# Design review: a minibinder against PaaJ

The binder covered a patch of strands on phenylacetate-CoA oxygenase subunit PaaJ from Acidimicrobiales, along with the loops and short stretches of helix around it. This surface mixed aromatic, aliphatic and proline side chains with polar and charged groups.

Target sequence: MSSVPATTVVDQVRRAVASVDDPEYPGVSIADLGLVETIEVEDGSDGPVAVVGLIPTFSGCPALDMIATDVQHAVTALTDVRDCDVRWLSGPVWSTARMSPAATASLADQYTVVLRRKDGGLRCPVCGSDDVAVQSDAGPTRCRAIAWCASCRNPVEVMR

Starting binder sequence: SEEERKRKIIEGLKELVKFFEKHATDEEQKLYIEALKNNVKIKGPSLKEVRRAVRQSYMIAGLHAYLNPKLKDEIKEAFKKQGLDKGLPFYLQ

Computed backbone of the complex, before any changes:
């Protein structure tokens, strides 16, 4: 009888969750940032309940409550979903490998935010130089560090 | 027009530089303000260059508020006066 509804509802939930942007990066979704780990839909007597598991890039980030609220709002706006339970998971540990190429490009191009490379190096998103050094781990937000490019003399932010 | 909008933004950023200089006490603040000053002097800036300068102003604002939390309301008012407050990051609002 319900051979399709739960599967279709899961797809609706996935799309709704993917519509949620990180408040630090408007236009970059939490899905593209690699924050979405699990999406499940449980069948209840009164209708489907979504269970969304998220992982944070940094557990002290003040944006986490806003993200959870936005996910709940986006998912409960679906007519086929009765409720949404958002859970911040303790694992896996977030890493830059979880980001989509589009998110990586957007952070560099639109926000001048860099990711550490595998070798620990930083590349300036403004001029392409490797002459970039972290100035402070305590940047304007707790989610990012500040680095300085000595080549073009611009500050850049580094994702923690 | 796009050119008129870019010009208005750059003029606002120049006013924000004055505000930042008035309240800067730390060498990192002064370094980042110098970078913004150079970026607002670019003649005929591209939209990407204007956006970068705006993002730098938000980063400097955040550093000012981090080092002096009681300045947060003055920062928001300074940005509002220039029409740049609606793009402020959530942690400054």
């Amino acid at each position: 009888m319900s051979s399709v509804p739960a599967t279709t509802v899961v797809d609706q939930v996935r799309r709704a969750v993917a519509s949620v942007d990180d408040p630090e990066y408007p236009g970059v979704s939490i899905a593209d940032l690699g924050l979405v780990e699990t999406i499940e839909v449980e069948d209840g007597s009164d209708g489907p309940v979504a269970v969304v598991g998220l992982i944070p890039t940094f557990s002290g980030c003040p944006a986490l409550d806003m993200i959870a609220t936005d996910v709940q709002h986006a998912v409960t706006a679906l007519t086929d979903v009765r409720d949404c339970d958002v859970r911040w998971l303790s694992g896996p540990v977030w890493s830059t490998a979880r980001m989509s190429p589009a998110a990586t490009a957007s952070l560099a191009d639109q926000y001048t935010v860099v990711l550490r490379r595998k070798d620990g190096g930083l590349r300036c998103p403004v001029c392409g130089s490797d002459d970039v050094a972290v100035q402070s781990d305590a940047g304007p937000t707790r989610c990012r560090a500040i680095a300085w490019c000595a080549s073009c003399r611009n500050p850049v932010e580094v994702m923690r | 027009s796009e050119e008129e909008r870019k010009r208005k933004i750059i003029e606002g950023l120049k006013e924000l530089v004055k505000f930042f200089e008035k309240h800067a006490t730390d060498e990192e603040q002064k370094l980042y303000i110098e970078a913004l000053k150079n970026n607002v002097k670019i003649k005929g800036p591209s939209l990407k260059e204007v956006r970068r300068a705006v993002r730098q102003s938000y980063m400097i604002a955040g550093l000012h508020a981090y080092l002096n939390p009681k300045l947060k309301d003055e920062i928001k008012e300074a940005f509002k006066k220039q029409g740049l407050d609606k793009g402020l990051p959530f942690y400054l609002q």

All structures and binding outcomes here were computed, and none was tested by experiment.

The 93-residue binder began by laying Leu31, Tyr32 and Ala35 of its second helix against target Trp148. Its third helix ran from target Asp109 and Tyr111 across to Pro155 and Glu157, while binder Phe90 and Tyr91 made further contacts from a loop near the C-terminus. Each variant was made from the best design so far, called the parent, and all edits were to the binder.

## 1. E28I

As a result of E28I, predicted affinity increased. Binder Glu28, on the second helix, had only grazed target Gln135 and Ser136, and isoleucine made similarly light contact with Gln135 and Ile146. The clearer change was at binder Tyr32, which now packed against target Gln135 and hydrogen-bonded to it and to the Ala147 backbone. A nonpolar neighbour may have helped seat the tyrosine. This variant became the parent.

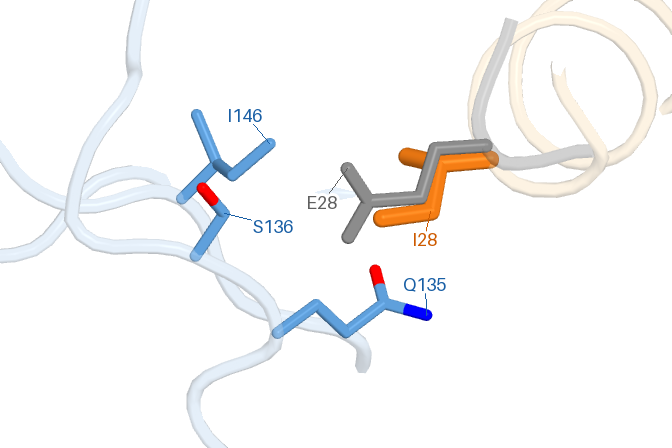
E28I, with the old side chain in gray, the new one in orange, and target Gln135, Ser136 and Ile146 in blue. Throughout, dashed lines are the polar contacts of just the one model drawn; the text follows the consensus of the predictions, so the two can differ.

## 2. L31Q, E34Q and V40T

With L31Q, E34Q and V40T, the modelled grip on the target was about as tight as before. Binder Gln31 kept the leucine's packing against target Trp148 and added a hydrogen bond to Gln135. Binder positions 34 and 40 had no lasting target contact before or after, while binder Phe90 lost touch with target Pro62. The extra hydrogen bond brought no net benefit, and the parent stayed.

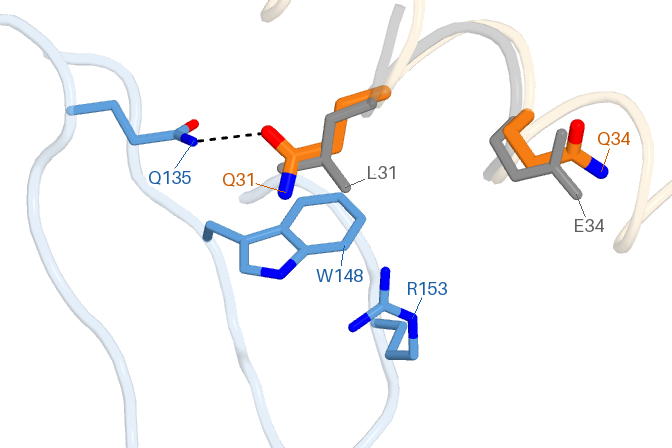
L31Q and E34Q, shown with target Gln135, Trp148 and Arg153.

## 3. L31Y, Q56H and Y91I

With L31Y, Q56H and Y91I in place, affinity was expected to fall sharply. Binder Tyr31 only brushed target Trp148. On the third helix, binder His56 stayed against target Pro155 but lost the glutamine's hydrogen bond to Asn154. Binder Ile91 scarcely reached target Pro140, where tyrosine had covered both Pro140 and Thr141.

Binder Tyr32 also let go of target Gln135, and new packing between binder Tyr66 and target Gly139 evidently did not compensate. With losses so scattered, no single edit could be blamed. The parent was kept.

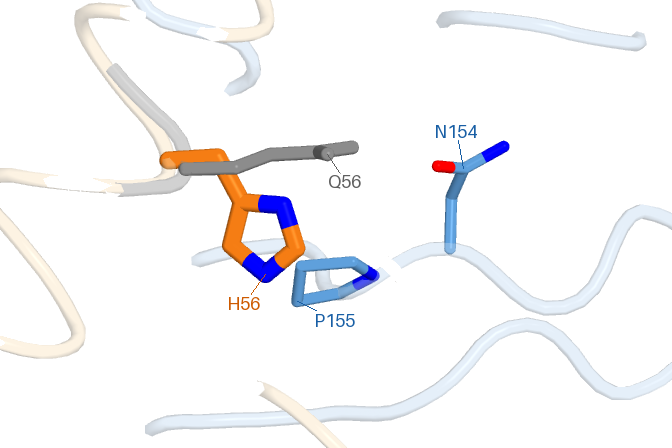
Q56H, shown with target Asn154 and Pro155.

## 4. I28P, A35I and Y91R

The binder with I28P, A35I and Y91R was predicted to underperform the parent by a wide margin. It could not be placed reliably on the target, so there were no new contacts to read. Each edit was a plausible cause: proline can disrupt a helix, isoleucine added bulk where alanine had met target Trp148, and arginine put a charge where an aromatic ring had rested on target Pro140 and Thr141. None was carried forward.

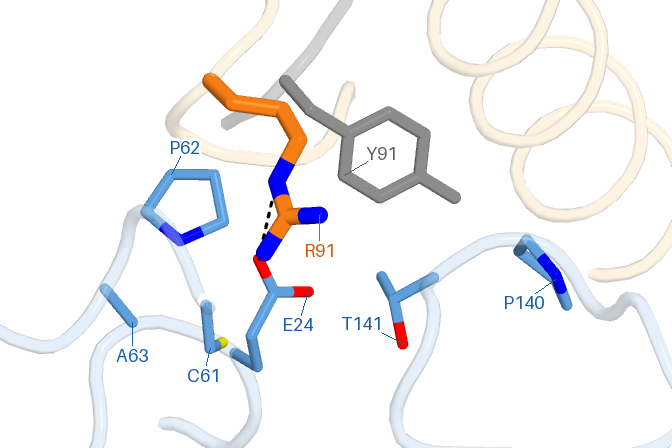
Y91R, shown with target Glu24, Cys61, Pro62, Ala63, Pro140 and Thr141.

## 5. A35I

As a result of A35I alone, computed affinity dropped steeply, and again no dependable binding arrangement emerged. Binder Ala35 had sat directly against target Trp148, probably with too little room for a larger, branched side chain. This edit was enough to account for the previous result, though that did not show I28P or Y91R to be harmless. The parent kept its alanine.

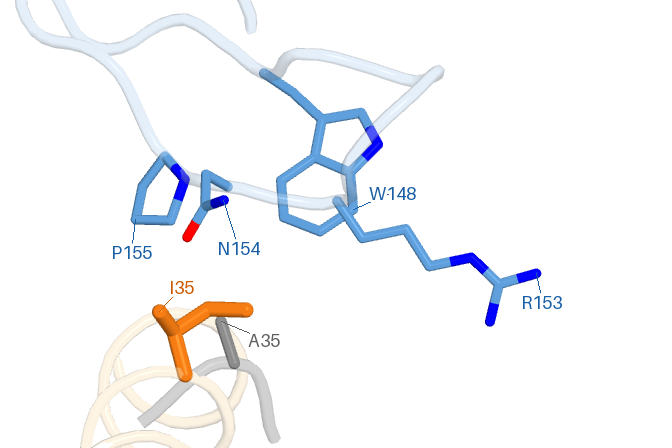
A35I, shown with target Trp148, Arg153, Asn154 and Pro155.

## 6. I28E, G62K and Y66V

The variant with I28E, G62K and Y66V had a looser predicted grip than the parent. The restored binder Glu28 hydrogen-bonded to target Ser136, but binder Tyr32 lost its contacts with target Gln135 and Ala147, reversing the gain of variant 1.

On the third helix, binder Gly62 had only skimmed target Pro140. Lysine there packed against target Thr141 and formed a salt bridge with Glu24, but also came near the like charge of target Arg144. Binder Val66 lightly touched target Pro140 and Thr141, where tyrosine had made no stable contact, and the whole binder shifted. Both the reversion and the lysine may have contributed. The edits were dropped.

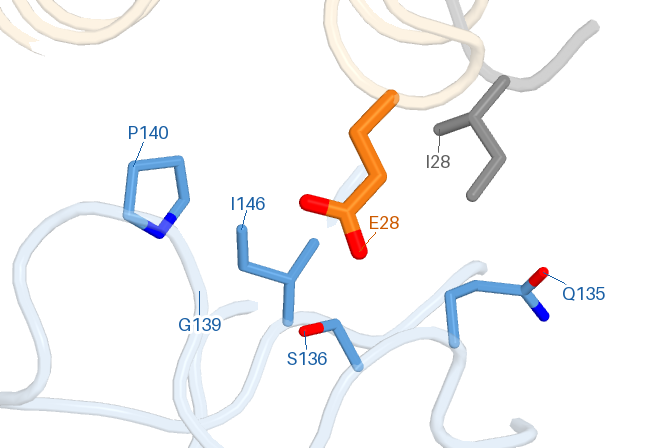
I28E, shown with target Gln135, Ser136, Gly139, Pro140 and Ile146.

## 7. L31Q

With L31Q alone, affinity was expected to stay about where it was. As in variant 2, binder Gln31 lay against target Trp148 and hydrogen-bonded to Gln135. The new bond may only have repaid the cost of taking an amide out of water and giving up a nonpolar leucine. The parent was unchanged.

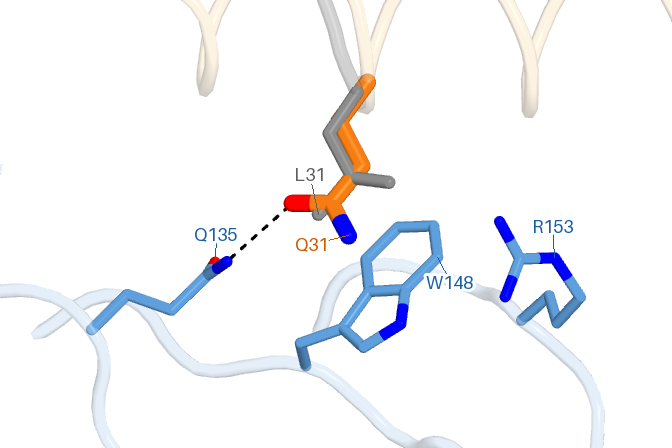
L31Q, shown with target Gln135, Trp148 and Arg153.

## 8. L31P, Y32F and K48D

The binder with L31P, Y32F and K48D fell far short of the parent in predicted binding. Binder Phe32 kept the ring's packing against target Ile146, Trp148 and Pro155, but lacked the hydroxyl to bond with Gln135 and the Ala147 backbone. K48D, on the third helix, removed the salt bridge to target Asp109. Binder Pro31 still met target Trp148, though it may have strained its helix. Closer packing of binder Ile28 against target Gln135 did not offset these changes, whose separate costs were unknown. The parent stayed.

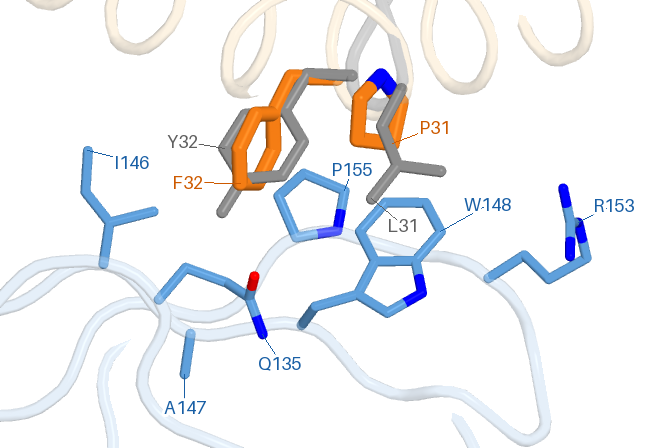
Y32F and L31P, shown with target Gln135, Ile146, Ala147, Trp148, Arg153 and Pro155.

## 9. L31Q, G44D and Y66K

As a result of L31Q, G44D and Y66K, modelled affinity rose. Where binder Tyr66 had made no lasting contact, lysine donated hydrogen bonds to the backbone of target Ala138 and Gly139. Binder Leu63 also settled against Gly139 and Pro140 of the same target loop. Binder Gln31 behaved as before, and position 44, in a binder loop, had no stable contact either way.

Since L31Q alone had been neutral, Y66K was the likeliest source of the gain, although an indirect effect of G44D could not be excluded. All three edits passed into the new parent.

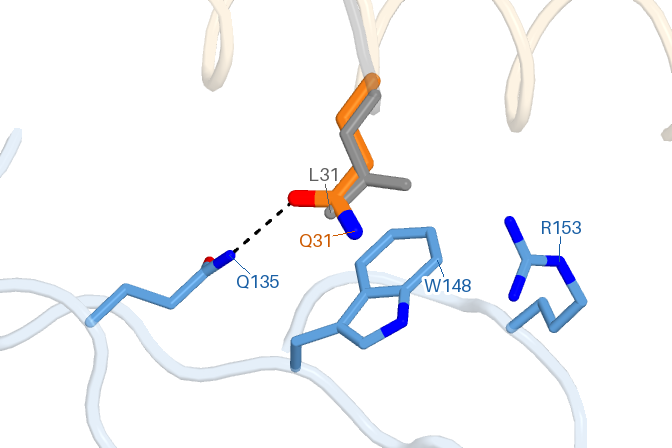
L31Q, shown with target Gln135, Trp148 and Arg153.

## 10. R55H, Q56Y and M59L

The variant with R55H, Q56Y and M59L, all on the third helix, had a tighter predicted grip than the parent. Binder Arg55 had packed against target Gln110 and Tyr111 and bonded to the Gln110 backbone. Histidine kept the Tyr111 packing and instead hydrogen-bonded to that residue's backbone and to target Glu157. Binder Tyr56 gave up the glutamine's bond to target Asn154, but spread across Thr112, Asn154 and Pro155 and bonded to the Pro155 backbone. Binder Leu59 exchanged target Ile146 for Pro140 while keeping Pro155 and Glu157.

Binder Ala35 and Arg52 also gained packing, against target Pro155 and Thr112 respectively. Rings that both pack and hydrogen-bond appeared to suit this partly polar surface, but the credit belonged to the edits as a set. This variant became the parent.

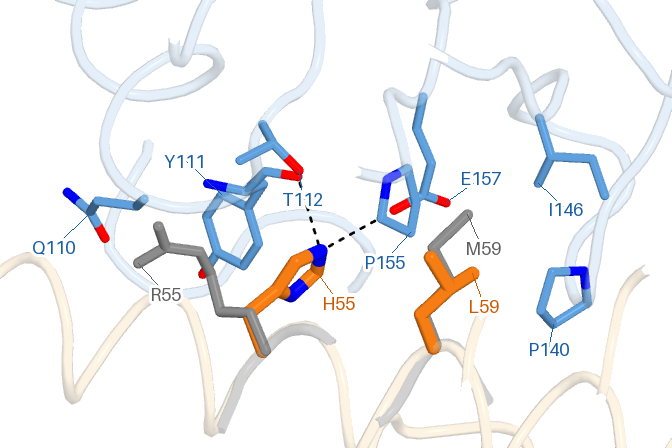
M59L and R55H, shown with target Gln110, Tyr111, Thr112, Pro140, Ile146, Pro155 and Glu157.

## 11. Y56W

With Y56W, affinity was expected to hold roughly steady. Binder Trp56 retained the tyrosine's contacts, reached target Val126 and hydrogen-bonded to Thr112. Elsewhere, binder Lys66 gained packing against target Pro140, while binder Ala35 lost target Pro155. The site apparently had room for a larger ring without rewarding it, and the parent kept tyrosine.

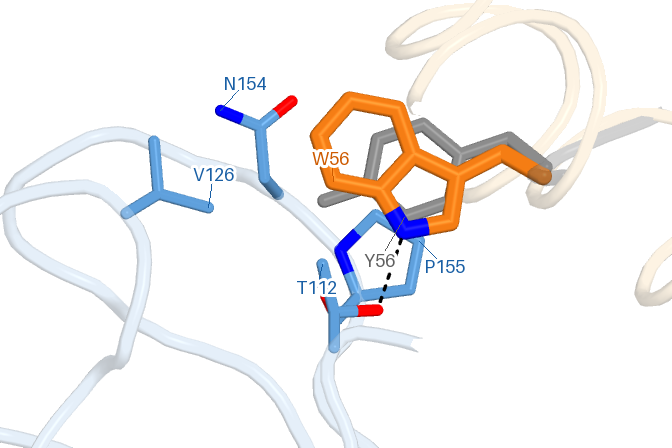
Y56W, shown with target Thr112, Val126, Asn154 and Pro155.

## 12. E34L, L63N and F90I

The binder with E34L, L63N and F90I was predicted to bind far more weakly than the parent. Binder Leu34, like the glutamate, had no lasting contact. Binder Asn63 met target Ile146 instead of Pro140, and binder Leu59 also reached Ile146. Binder Ile90 kept the phenylalanine's partners, added target Pro62 and bonded through its own backbone to target Glu24.

Away from the edits, binder Tyr32 lost its bond to target Ala147, and binder Ala35 and Tyr56 parted from target Pro155 and Thr112 respectively. A polar residue at position 63 may have unsettled the fit, but the contacts did not fully explain so large a drop. The edits were discarded.

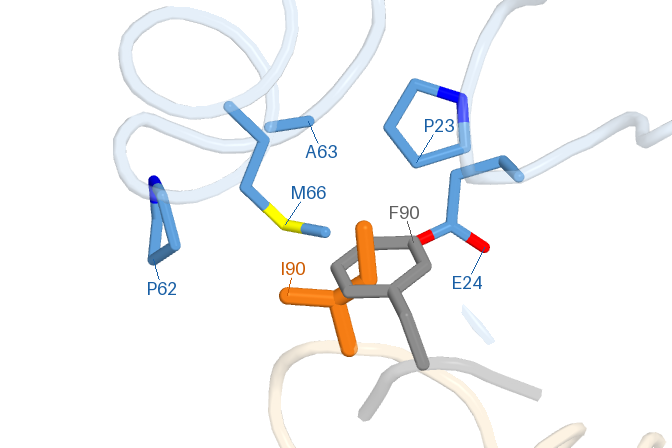
F90I, shown with target Pro23, Glu24, Pro62, Ala63 and Met66.

## 13. Q31F, Y56L and L59Y

As a result of Q31F, Y56L and L59Y, computed affinity decreased greatly. Binder Phe31 packed against target Gln135 and Trp148 but could not make the glutamine's hydrogen bond. Binder Leu56 retained only packing with target Pro155, and binder Tyr59 traded that proline for target Ile146. Binder Tyr32 also lost target Gln135, and binder His55 lost its bond to the target Tyr111 backbone. The loss of hydrogen bonds along both helices was a plausible cause. The parent stayed.

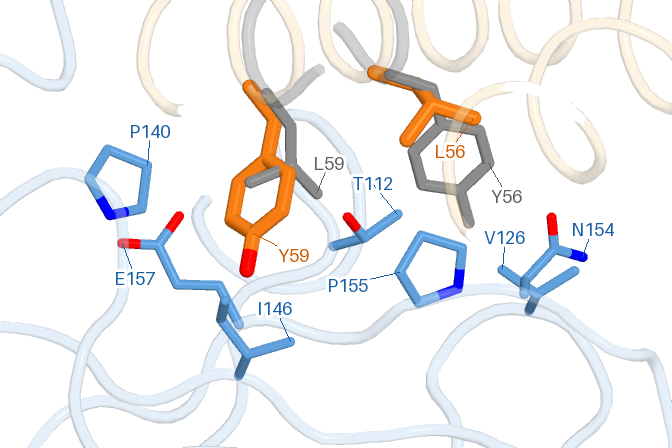
L59Y and Y56L, shown with target Thr112, Val126, Pro140, Ile146, Asn154, Pro155 and Glu157.

## 14. G62I

The G62I variant's modelled grip was far looser than the parent's. Isoleucine packed against target Pro140, which glycine had hardly reached, but binder Leu63 lost that same proline. Binder Lys66 also lost its bond to target Ala138, and binder Phe90 came away from target Pro23. The added bulk probably wedged the helix away from the target loop. Glycine was retained.

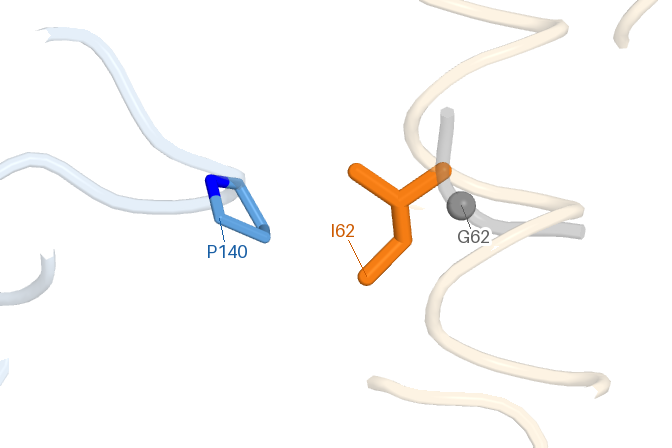
G62I, shown with target Pro140.

## 15. I28Q, Y32F and H55L

With I28Q, Y32F and H55L, affinity was expected to decrease. Binder Gln28 replaced packing against target Gln135 and Ile146 with hydrogen bonds to Gln135 and Ser136. Binder Phe32 again lost target Gln135 and Ala147. Binder Leu55 still touched target Tyr111 but could not bond to its backbone or to Glu157.

Binder Tyr56 also lost target Thr112 and its bond to the Pro155 backbone, and binder Ala35 left that proline. These losses apparently outweighed the gains, which included a bond from binder Arg51 to the target Gln110 backbone. The parent was kept.

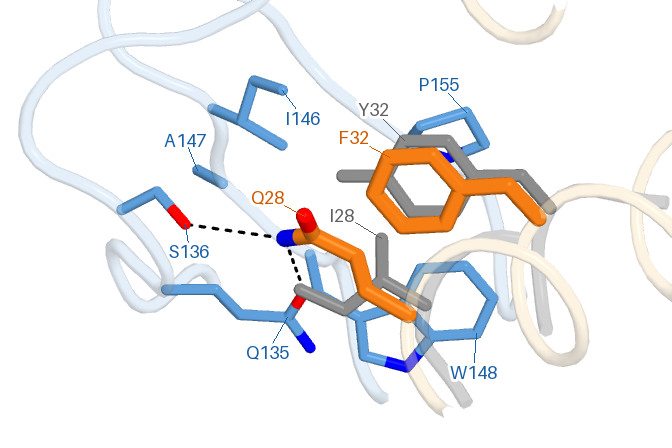
Y32F and I28Q, shown with target Gln135, Ser136, Ile146, Ala147, Trp148 and Pro155.

## The final design

The best design overall was variant 10, which carried E28I, L31Q, G44D, R55H, Q56Y, M59L and Y66K. It was predicted to bind far better than the starting design, and its interface was modelled with confidence.

Final binder sequence: SEEERKRKIIEGLKELVKFFEKHATDEIQKQYIEALKNNVKIKDPSLKEVRRAVHYSYLIAGLHAKLNPKLKDEIKEAFKKQGLDKGLPFYLQ

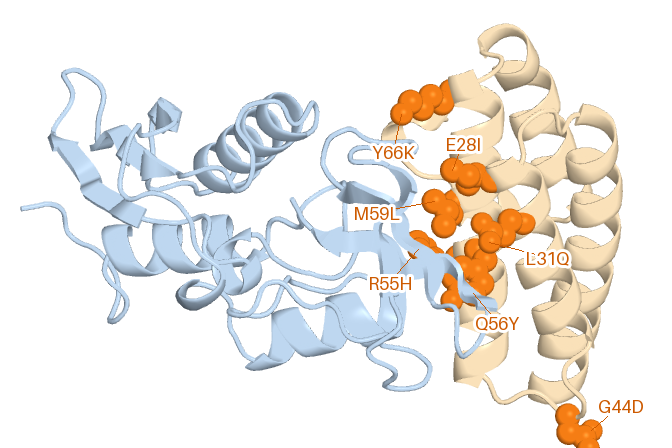
The final complex, with the target in pale blue, the binder in pale orange, and side chains that differ from the start as orange spheres.

## What this target wants from a binder

On the binder's second helix, the predictions favored tyrosine at 32, with its ring on target Ile146, Trp148 and Pro155 and its hydroxyl bonded to Gln135 and the Ala147 backbone. Around it they favored a nonpolar isoleucine at binder position 28 and a small alanine at 35, while leucine and glutamine served about equally at 31.

On the third helix, they favored the combination of histidine at 55, tyrosine or tryptophan at 56 and leucine at 59, covering target Tyr111, Pro155 and Glu157. Facing the target loop from Ala138 to Pro140, the preferred binder residues were Gly62, Leu63 and Lys66. The best design also kept binder Lys48 paired with target Asp109, and the rings of binder Phe90 and Tyr91 against the target, though none of these three was tested alone.

The clearest thing to avoid was added bulk at binder positions 35 and 62, where a single isoleucine sharply lowered predicted affinity. Prolines in the second helix and removal of the Tyr32 hydroxyl were also suspect, but appeared only alongside other edits. Extra contacts at an edited residue were a poor guide by themselves, and the predictions favored side chains that fitted while leaving their neighbours' packing and hydrogen bonds intact.